Side-chain replacements in a minibinder against a DUF488 family protein

The target is a DUF488 family protein from Pseudomonadota, or possibly one domain of it.

Target sequence: MPREPLIGTFRIGDPGRESDGLRIAATRRPPRGVAKERWTKDGWFDVWLPVIAPSTELLAAHRRLLGEDATWRRFARAYRAEMEKLEPRQTIAFLAHLGQRMRISVGCYCEDEAHCHRSLLRRAIEQRIPGA

Starting binder sequence: DDDDDDDDDDEESSLNNEYYRAMLKILKNLKDGGASKRKIKAVAALAMDYFREEPGASPEFYQEAINTFQDIVDDMES

Modelled complex:
């Protein structure tokens, strides 16, 4: 049986799993038409943290590149650079502190985890966990 | 030139202040999102634990951070 990662990922809108633990939405916007007090009860997520989402500028640039020679590597490099700014960097450090002591997962609306910033964010958090 | 800023107290306080703001933002978003009181308390306890273990935090800032996190927890139980 393969071992589960220390930090989970999820797609917002999919049913929640108990193994997700604390469910953190790394998105620029919350789901439309969902009252804030229903986010956890209706299985969306526990906390919404736009500070660790890609900027709107980066998302727009990524969409424009999809039909040409856009590469995941260019997006990933830009997203990592955005996450080194002070506030997202400190947020990721605290999430790593949490991840050492409780289950947490980071989520996005995207269907494809492998080409979603949530996979990059998971790795960034894990890299700050000693011995991870 | 007598700019002797090798005193780490201010820099470590600034770093702890930045972590403090990140922790508060997470707790506020958990509360706004309707997360269970159990999850909010767990995160607040880990935030308090982090400050107890962080070397170089000033005693005054440490106590203020702990009191703030405790107030958030107490407000959830009202």
């Amino acid at each position: 049986m393969p071992r589960e990662p220390l930090i989970g990922t999820f797609r917002i809108g999919d049913p929640g799993r108990e193994s997700d633990g604390l469910r953190i939405a790394a998105t620029r916007r919350p789901p439309r038409g969902v009252a804030k007090e229903r986010w956890t009860k209706d299985g969306w997520f526990d906390v919404w943290l736009p500070v660790i989402a890609p900027s709107t500028e980066l998302l727009a640039a990524h969409r424009r590149l999809l039909g040409e020679d856009a590469t995941w590597r260019r997006f990933a490099r830009a997203y990592r650079a955005e996450m080194e700014k002070l506030e997202p960097r400190q947020t990721i450090a605290f999430l790593a502190h949490l991840g050492q002591r409780m289950r947490i997962s980071v989520g996005c609306y995207c269907e494809d985890e492998a080409h979603c910033h949530r996979s990059l964010l998971r790795r960034a958090i894990e890299q700050r966990i000693p011995g991870a | 030139d007598d700019d002797d800023d090798d005193d780490d107290d201010d820099e470590e306080s600034s770093l702890n202040n930045e972590y403090y703001r990140a922790m508060l933002k997470i707790l506020k978003n958990l509360k706004d999102g309707g997360a269970s009181k159990r999850k909010i308390k767990a995160v607040a306890a880990l935030a308090m634990d982090y400050f107890r273990e962080e070397p170089g935090a000033s005693p005054e800032f440490y106590q203020e951070a702990i009191n703030t996190f405790q107030d958030i927890v107490d407000d959830m139980e009202s």

The site includes a target helix carrying hydrophobic Phe94 and Leu98 between charged Glu87 and Arg101, a loop bearing Asp46, Val47 and Leu49, and a helical stretch ending at Thr40. Two binder helices face this surface, and the starting binder serves as the first lead. All structures and outcomes here are computed predictions, not laboratory measurements.

1. E53L ranks about the same as the starting binder. Glu53, in the binder's second helix, forms a salt bridge with target Arg101, whereas leucine finds no lasting partner. The bridge appears dispensable, and the lead is unchanged.

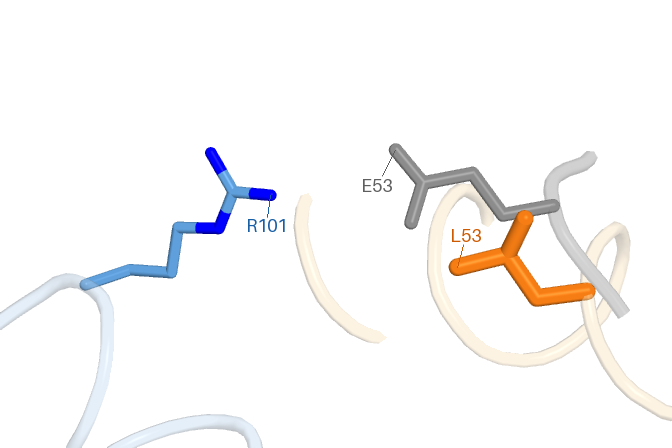
E53L beside target Arg101, with the old side chain gray, the new one orange and the target blue. Throughout, dashed lines are the polar contacts of just the one model drawn; some don't hold up in repeat predictions, and the text doesn't count them.

2. Y19F, N29K and E53D together leave the ranking essentially level and are not kept. In the binder's first helix, Phe19 rests against target Gln90 as tyrosine does. Lys29 still touches target Val47 but exchanges contact with Leu49 for a hydrogen bond to the Trp48 backbone. The shorter Asp53 loses the bridge to target Arg101.

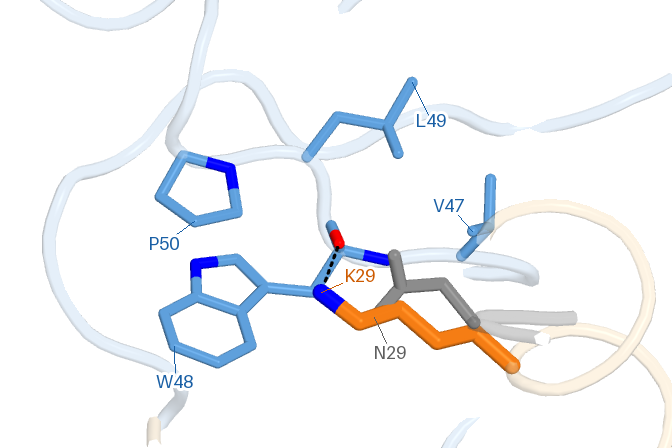
N29K with target Val47, Trp48, Leu49 and Pro50.

3. With Y50F, the design ranks on a par with the current lead, which stays. Either ring lies against target His97, suggesting that the hydroxyl adds little. Binder Glu53 also loses its salt bridge, again without evident cost.

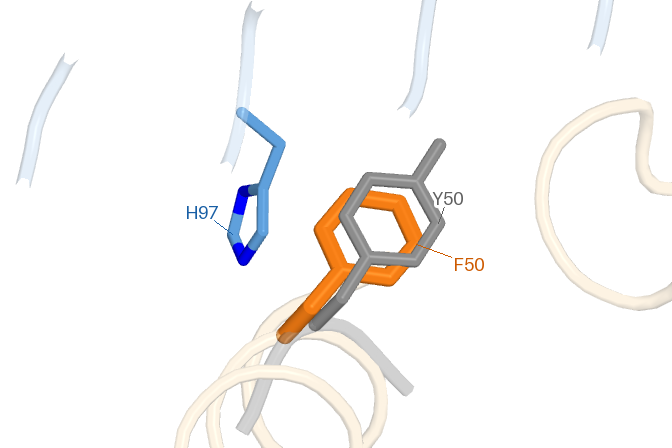
Y50F beside target His97.

4. The combination of L30W, L46E and D49V ranks worse. In the lead, Leu30 touches target Asp46 and Val47, Leu46 lies against target Leu98, Arg101 and Met102, and Asp49 pairs with that arginine. The variant cannot be placed reliably, so added bulk, charge on a largely hydrophobic patch and removal of a salt bridge all remain possible causes.

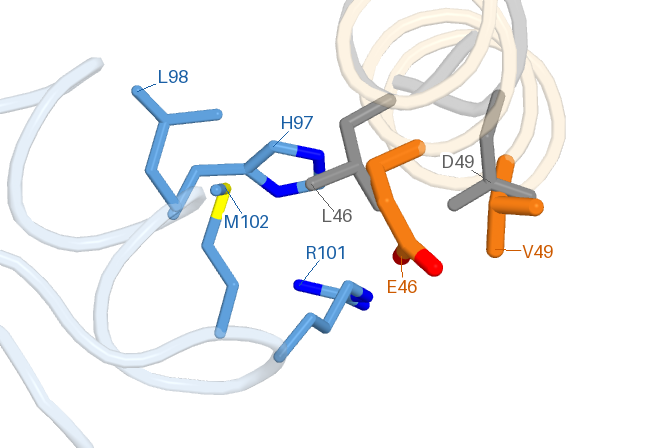
L46E and D49V overlaid on the earlier pose, with target His97, Leu98, Arg101 and Met102.

5. L30Y alone ranks far worse. Leucine sits against Asp46 and Val47 of the target loop, but with tyrosine no dependable arrangement of the complex emerges. A large, rigid ring probably does not fit there, which could also apply to the earlier tryptophan.

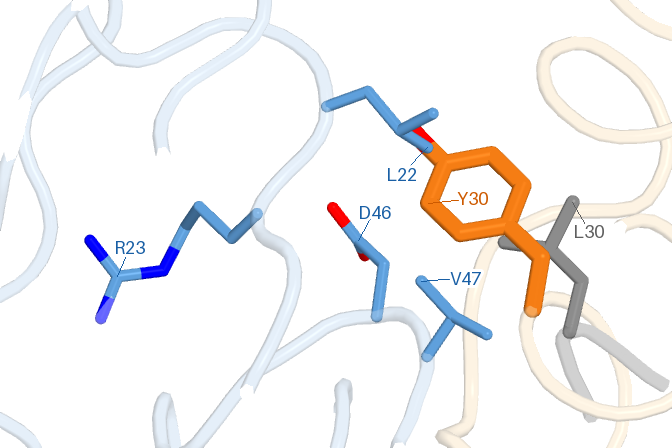
L30Y overlaid on the earlier pose, with target Leu22, Arg23, Asp46 and Val47.

6. I26V ranks better and becomes the current lead. Valine keeps isoleucine's contacts with target Leu49 and Phe94 using one carbon fewer. Binder Leu15 now reaches target Leu86, and binder Glu18 meets the like-charged target Glu87, while binder Asn29 and Glu53 lose target Val47 and Arg101, respectively. The smaller side chain may let the helix settle more comfortably, although the contacts do not clearly explain the gain.

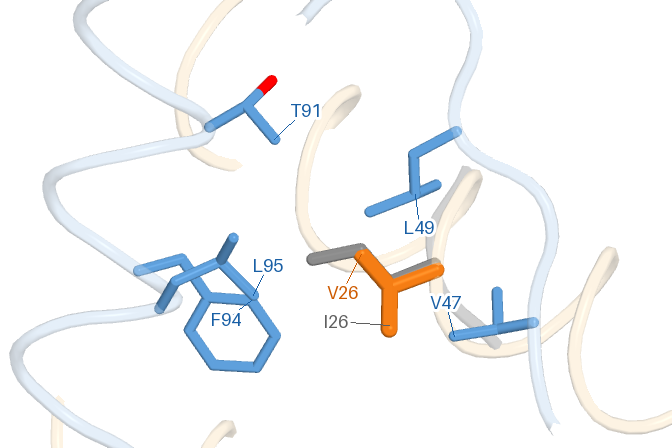
I26V among target Val47, Leu49, Thr91, Phe94 and Leu95.

7. Against this new lead, A35M ranks far worse. Ala35 lies in the loop between the binder's helices and makes a backbone hydrogen bond to target Thr40. With methionine the binder's placement becomes uncertain, perhaps because the turn has little room for a longer side chain.

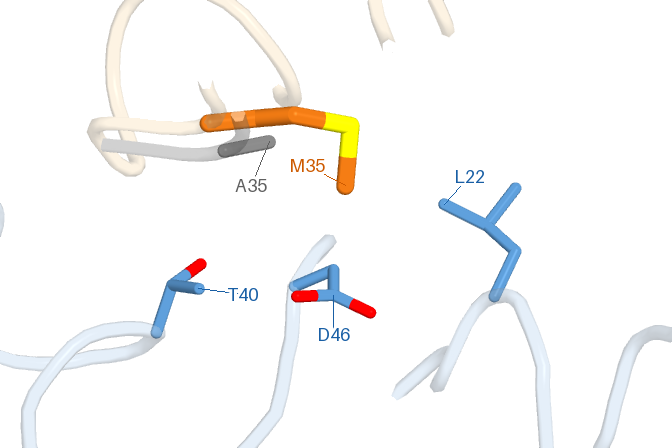
A35M with target Leu22, Thr40 and Asp46.

8. A design carrying L30Y, K39Y and A47Y ranks far worse and has no reliable placement. In the lead, Lys39 forms a salt bridge with target Asp46 and a hydrogen bond to the target Gly21 backbone, while Ala47 touches target Phe94. L30Y, already harmful alone beside the target loop, could suffice, so the effects of the other tyrosines are unknown.

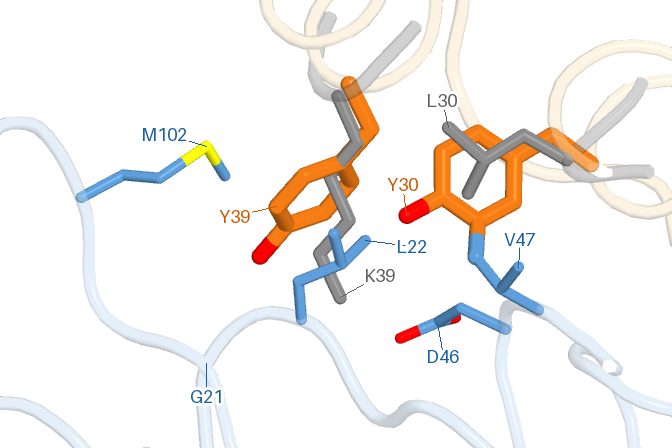
L30Y and K39Y with target Gly21, Leu22, Asp46, Val47 and Met102.

9. Together, L15S, K25H and G34T rank worse. Ser15 keeps a backbone hydrogen bond to target Gln90 but loses leucine's contact with Leu86. His25 gives up lysine's salt bridge to target Glu87 and only grazes the target loop. Thr34 engages target Glu37 more closely than glycine does, yet binder Asp32 and Gly33 lose their backbone pairing with target Glu37 and Thr40. Any of these losses may contribute.

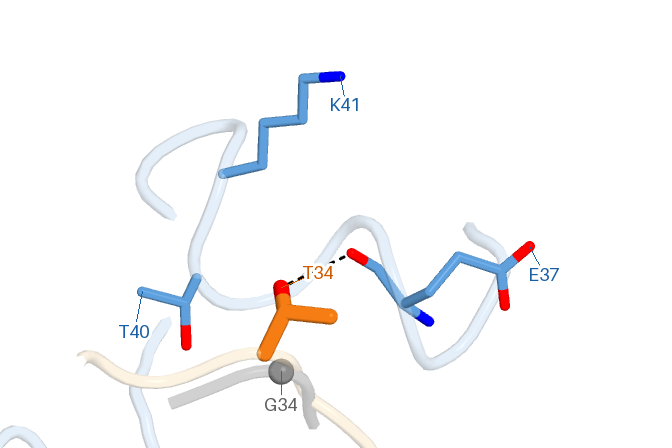
G34T with target Glu37, Thr40 and Lys41.

10. The single replacement K39E ranks far worse, and the complex is no longer predicted with confidence. Glutamate cannot donate lysine's hydrogen bond to target Gly21, and it would face target Asp46 with a like charge. This spot probably calls for a positive side chain.

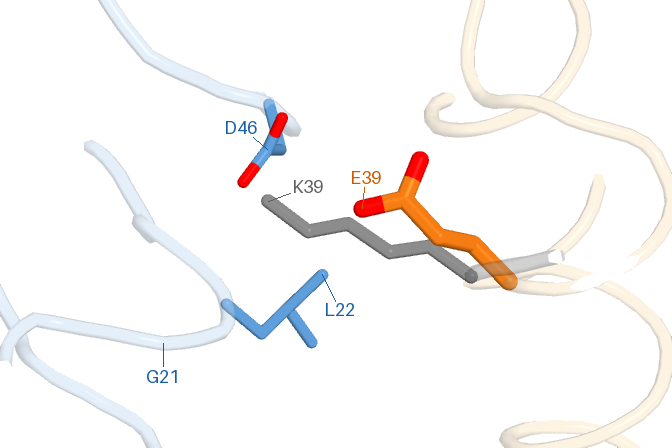
K39E overlaid on the earlier pose, with target Gly21, Leu22 and Asp46.

11. With L30M, G33A and L46I, the design ranks far better, and all three are carried forward. Met30 keeps contact with target Val47 and reaches Leu22 in place of Asp46. Ala33 retains the backbone hydrogen bonds to target Thr40 and adds contact with Trp39. Ile46 still covers target Leu98, Arg101 and Met102, though a backbone hydrogen bond to His97 disappears, and binder Ala35 now touches target Asp46. Methionine's flexibility and alanine's preference for helices are plausible advantages, but no replacement can be credited separately.

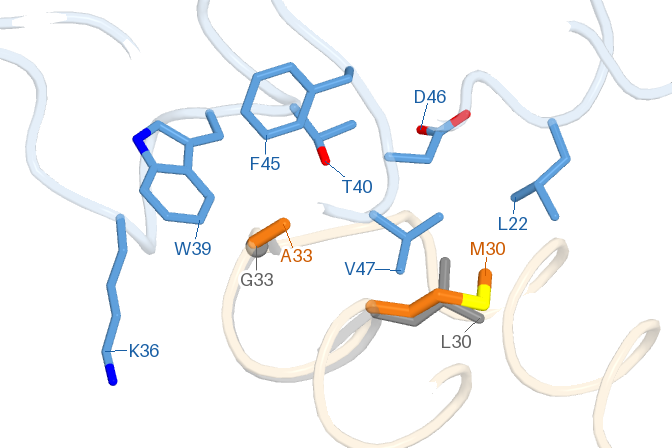
G33A and L30M with target residues including Leu22, Trp39, Thr40 and Val47.

12. A35V, D49E and Y50F rank far worse as a set. Val35 presses against target Thr40 and Asp46 but lacks alanine's backbone hydrogen bond, and binder Lys39 loses its bond to target Gly21. Glu49 gains a salt bridge with target Arg101, and Phe50 makes fuller contact with target His97. Since Y50F alone is neutral and A35M harmful in earlier leads, crowding at position 35 is the likeliest explanation, though unproven.

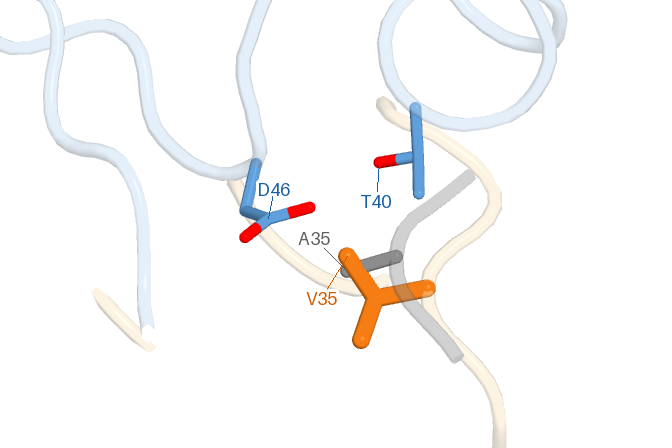
A35V beside target Thr40 and Asp46.

13. A33I makes no appreciable difference to the ranking, so alanine stays. Isoleucine extends beyond target Trp39 to touch Thr40, Phe45 and Val47, but its backbone no longer pairs with that of Thr40, and binder Met30 loses target Leu22. The gains and losses may cancel.

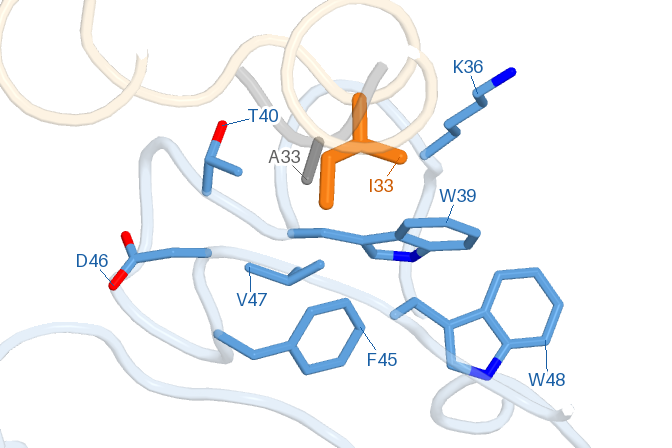
A33I with target residues including Trp39, Thr40, Phe45 and Val47.

14. The design combining E18Q, A22S and V26A ranks worse. Gln18 keeps glutamate's contacts while removing a negative charge beside target Glu87, and Ser22 adds a hydrogen bond to target Thr91. However, Ala26 retains only target Phe94, losing Leu49, and binder Tyr19 leaves target Gln90. Alanine may be too small at position 26, although its effect is not isolated.

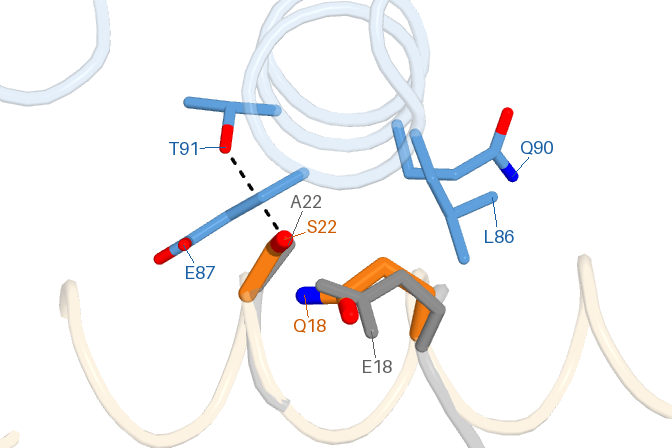
E18Q and A22S with target Leu86, Glu87, Gln90 and Thr91.

15. V26I, N29Y and V43F give a design that ranks far worse. Ile26 touches target Leu49 but no longer Phe94. Tyr29 trades a hydrogen bond to the target Trp48 backbone for contact along Trp48, Leu49 and Pro50. Phe43 keeps target Phe94 and Leu98 but loses Met102. The first replacement undoes an earlier gain, and all three add bulk that may hinder a close fit.

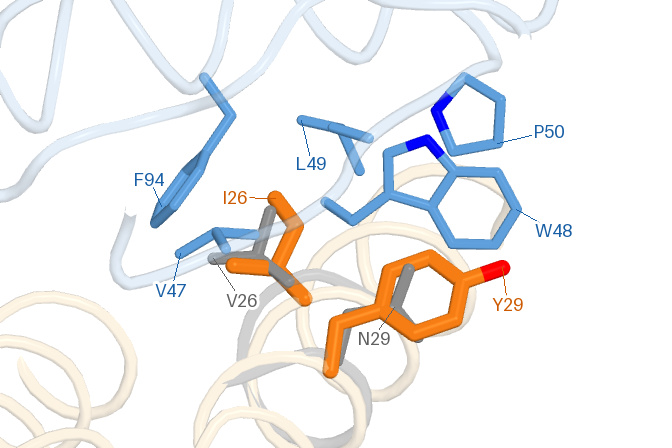
N29Y and V26I with target Val47, Trp48, Leu49, Pro50 and Phe94.

16. When A22P, K39H and A47M are combined, the design ranks worse. Binder position 22 shifts from target Thr91 to Glu87, while Met47 touches target Phe94 as alanine does. His39 rests on target Leu22, without lysine's bonds to Asp46 and Gly21. Both that loss and proline's tendency to distort a helix could be responsible.

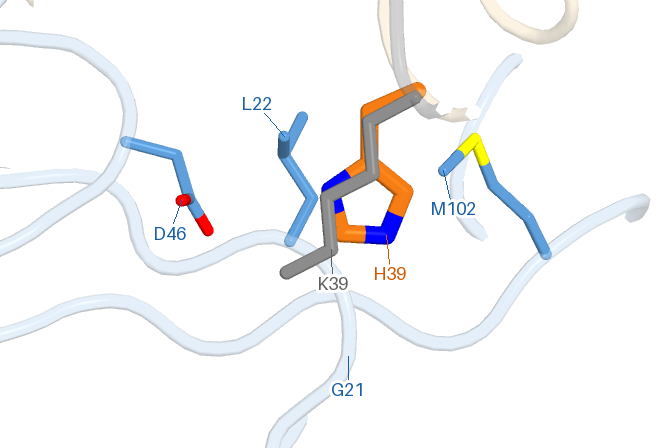
K39H with target Gly21, Leu22, Asp46 and Met102.

17. Y19G ranks worse than the current lead. Tyrosine spreads across target Gln90, Ala93 and Phe94, whereas glycine scarcely reaches Gln90. Binder Tyr50 and Glu53 regain target His97 and Arg101 without making up the difference. The cost probably reflects lost packing, a less stable helix, or both.

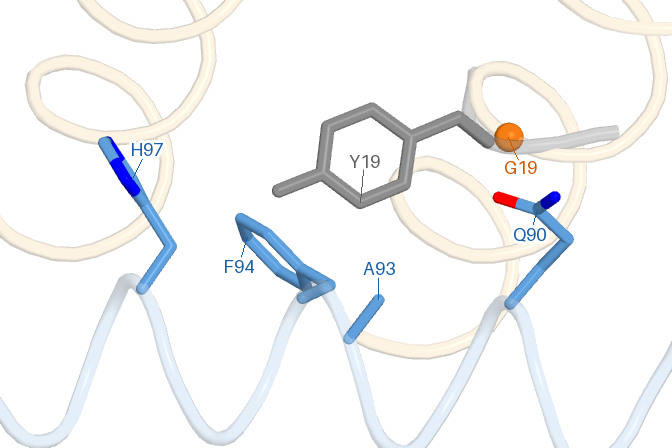
Y19G with target Gln90, Ala93, Phe94 and His97.

The best overall is design 11, which carries I26V, L30M, G33A and L46I. It ranks far better than the starting binder, and its interface is predicted with confidence.

Final binder sequence: DDDDDDDDDDEESSLNNEYYRAMLKVLKNMKDAGASKRKIKAVAAIAMDYFREEPGASPEFYQEAINTFQDIVDDMES

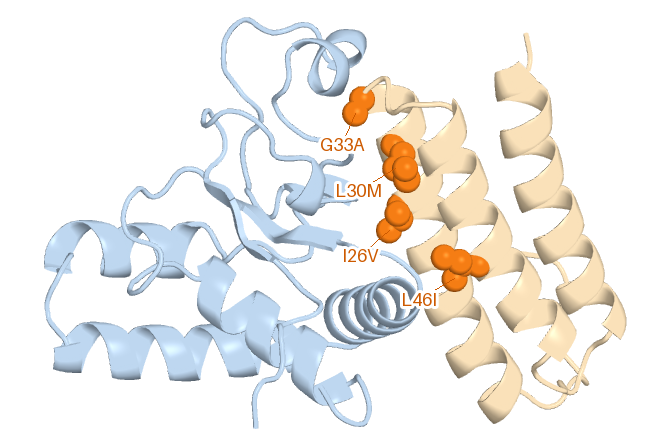
The final complex, with the target pale blue, the binder pale orange and the replaced side chains as orange spheres.

The predictions favor a binder that meets target Leu49, Phe94, Leu98 and Met102 with modestly sized hydrophobic side chains, here Met23, Val26, Val43, Ile46 and Ala47, flanked by the ring of Tyr19. Near target Val47 and Trp39, they favor a flexible, nonaromatic residue such as methionine at binder position 30, with alanine or isoleucine at 33. Binder position 35 is best kept small, and position 39 as a lysine facing target Asp46. Binder Lys25 may help by pairing with target Glu87, whereas the binder's Glu53 salt bridge and Tyr50 hydroxyl seem to matter little.

The clearest things to avoid in the binder are tyrosine at 30, a long side chain at 35, negative charge at 39 and glycine at 19. In these predictions, added contacts alone do not ensure a better design, and what appears to count is a size and charge suited to each position.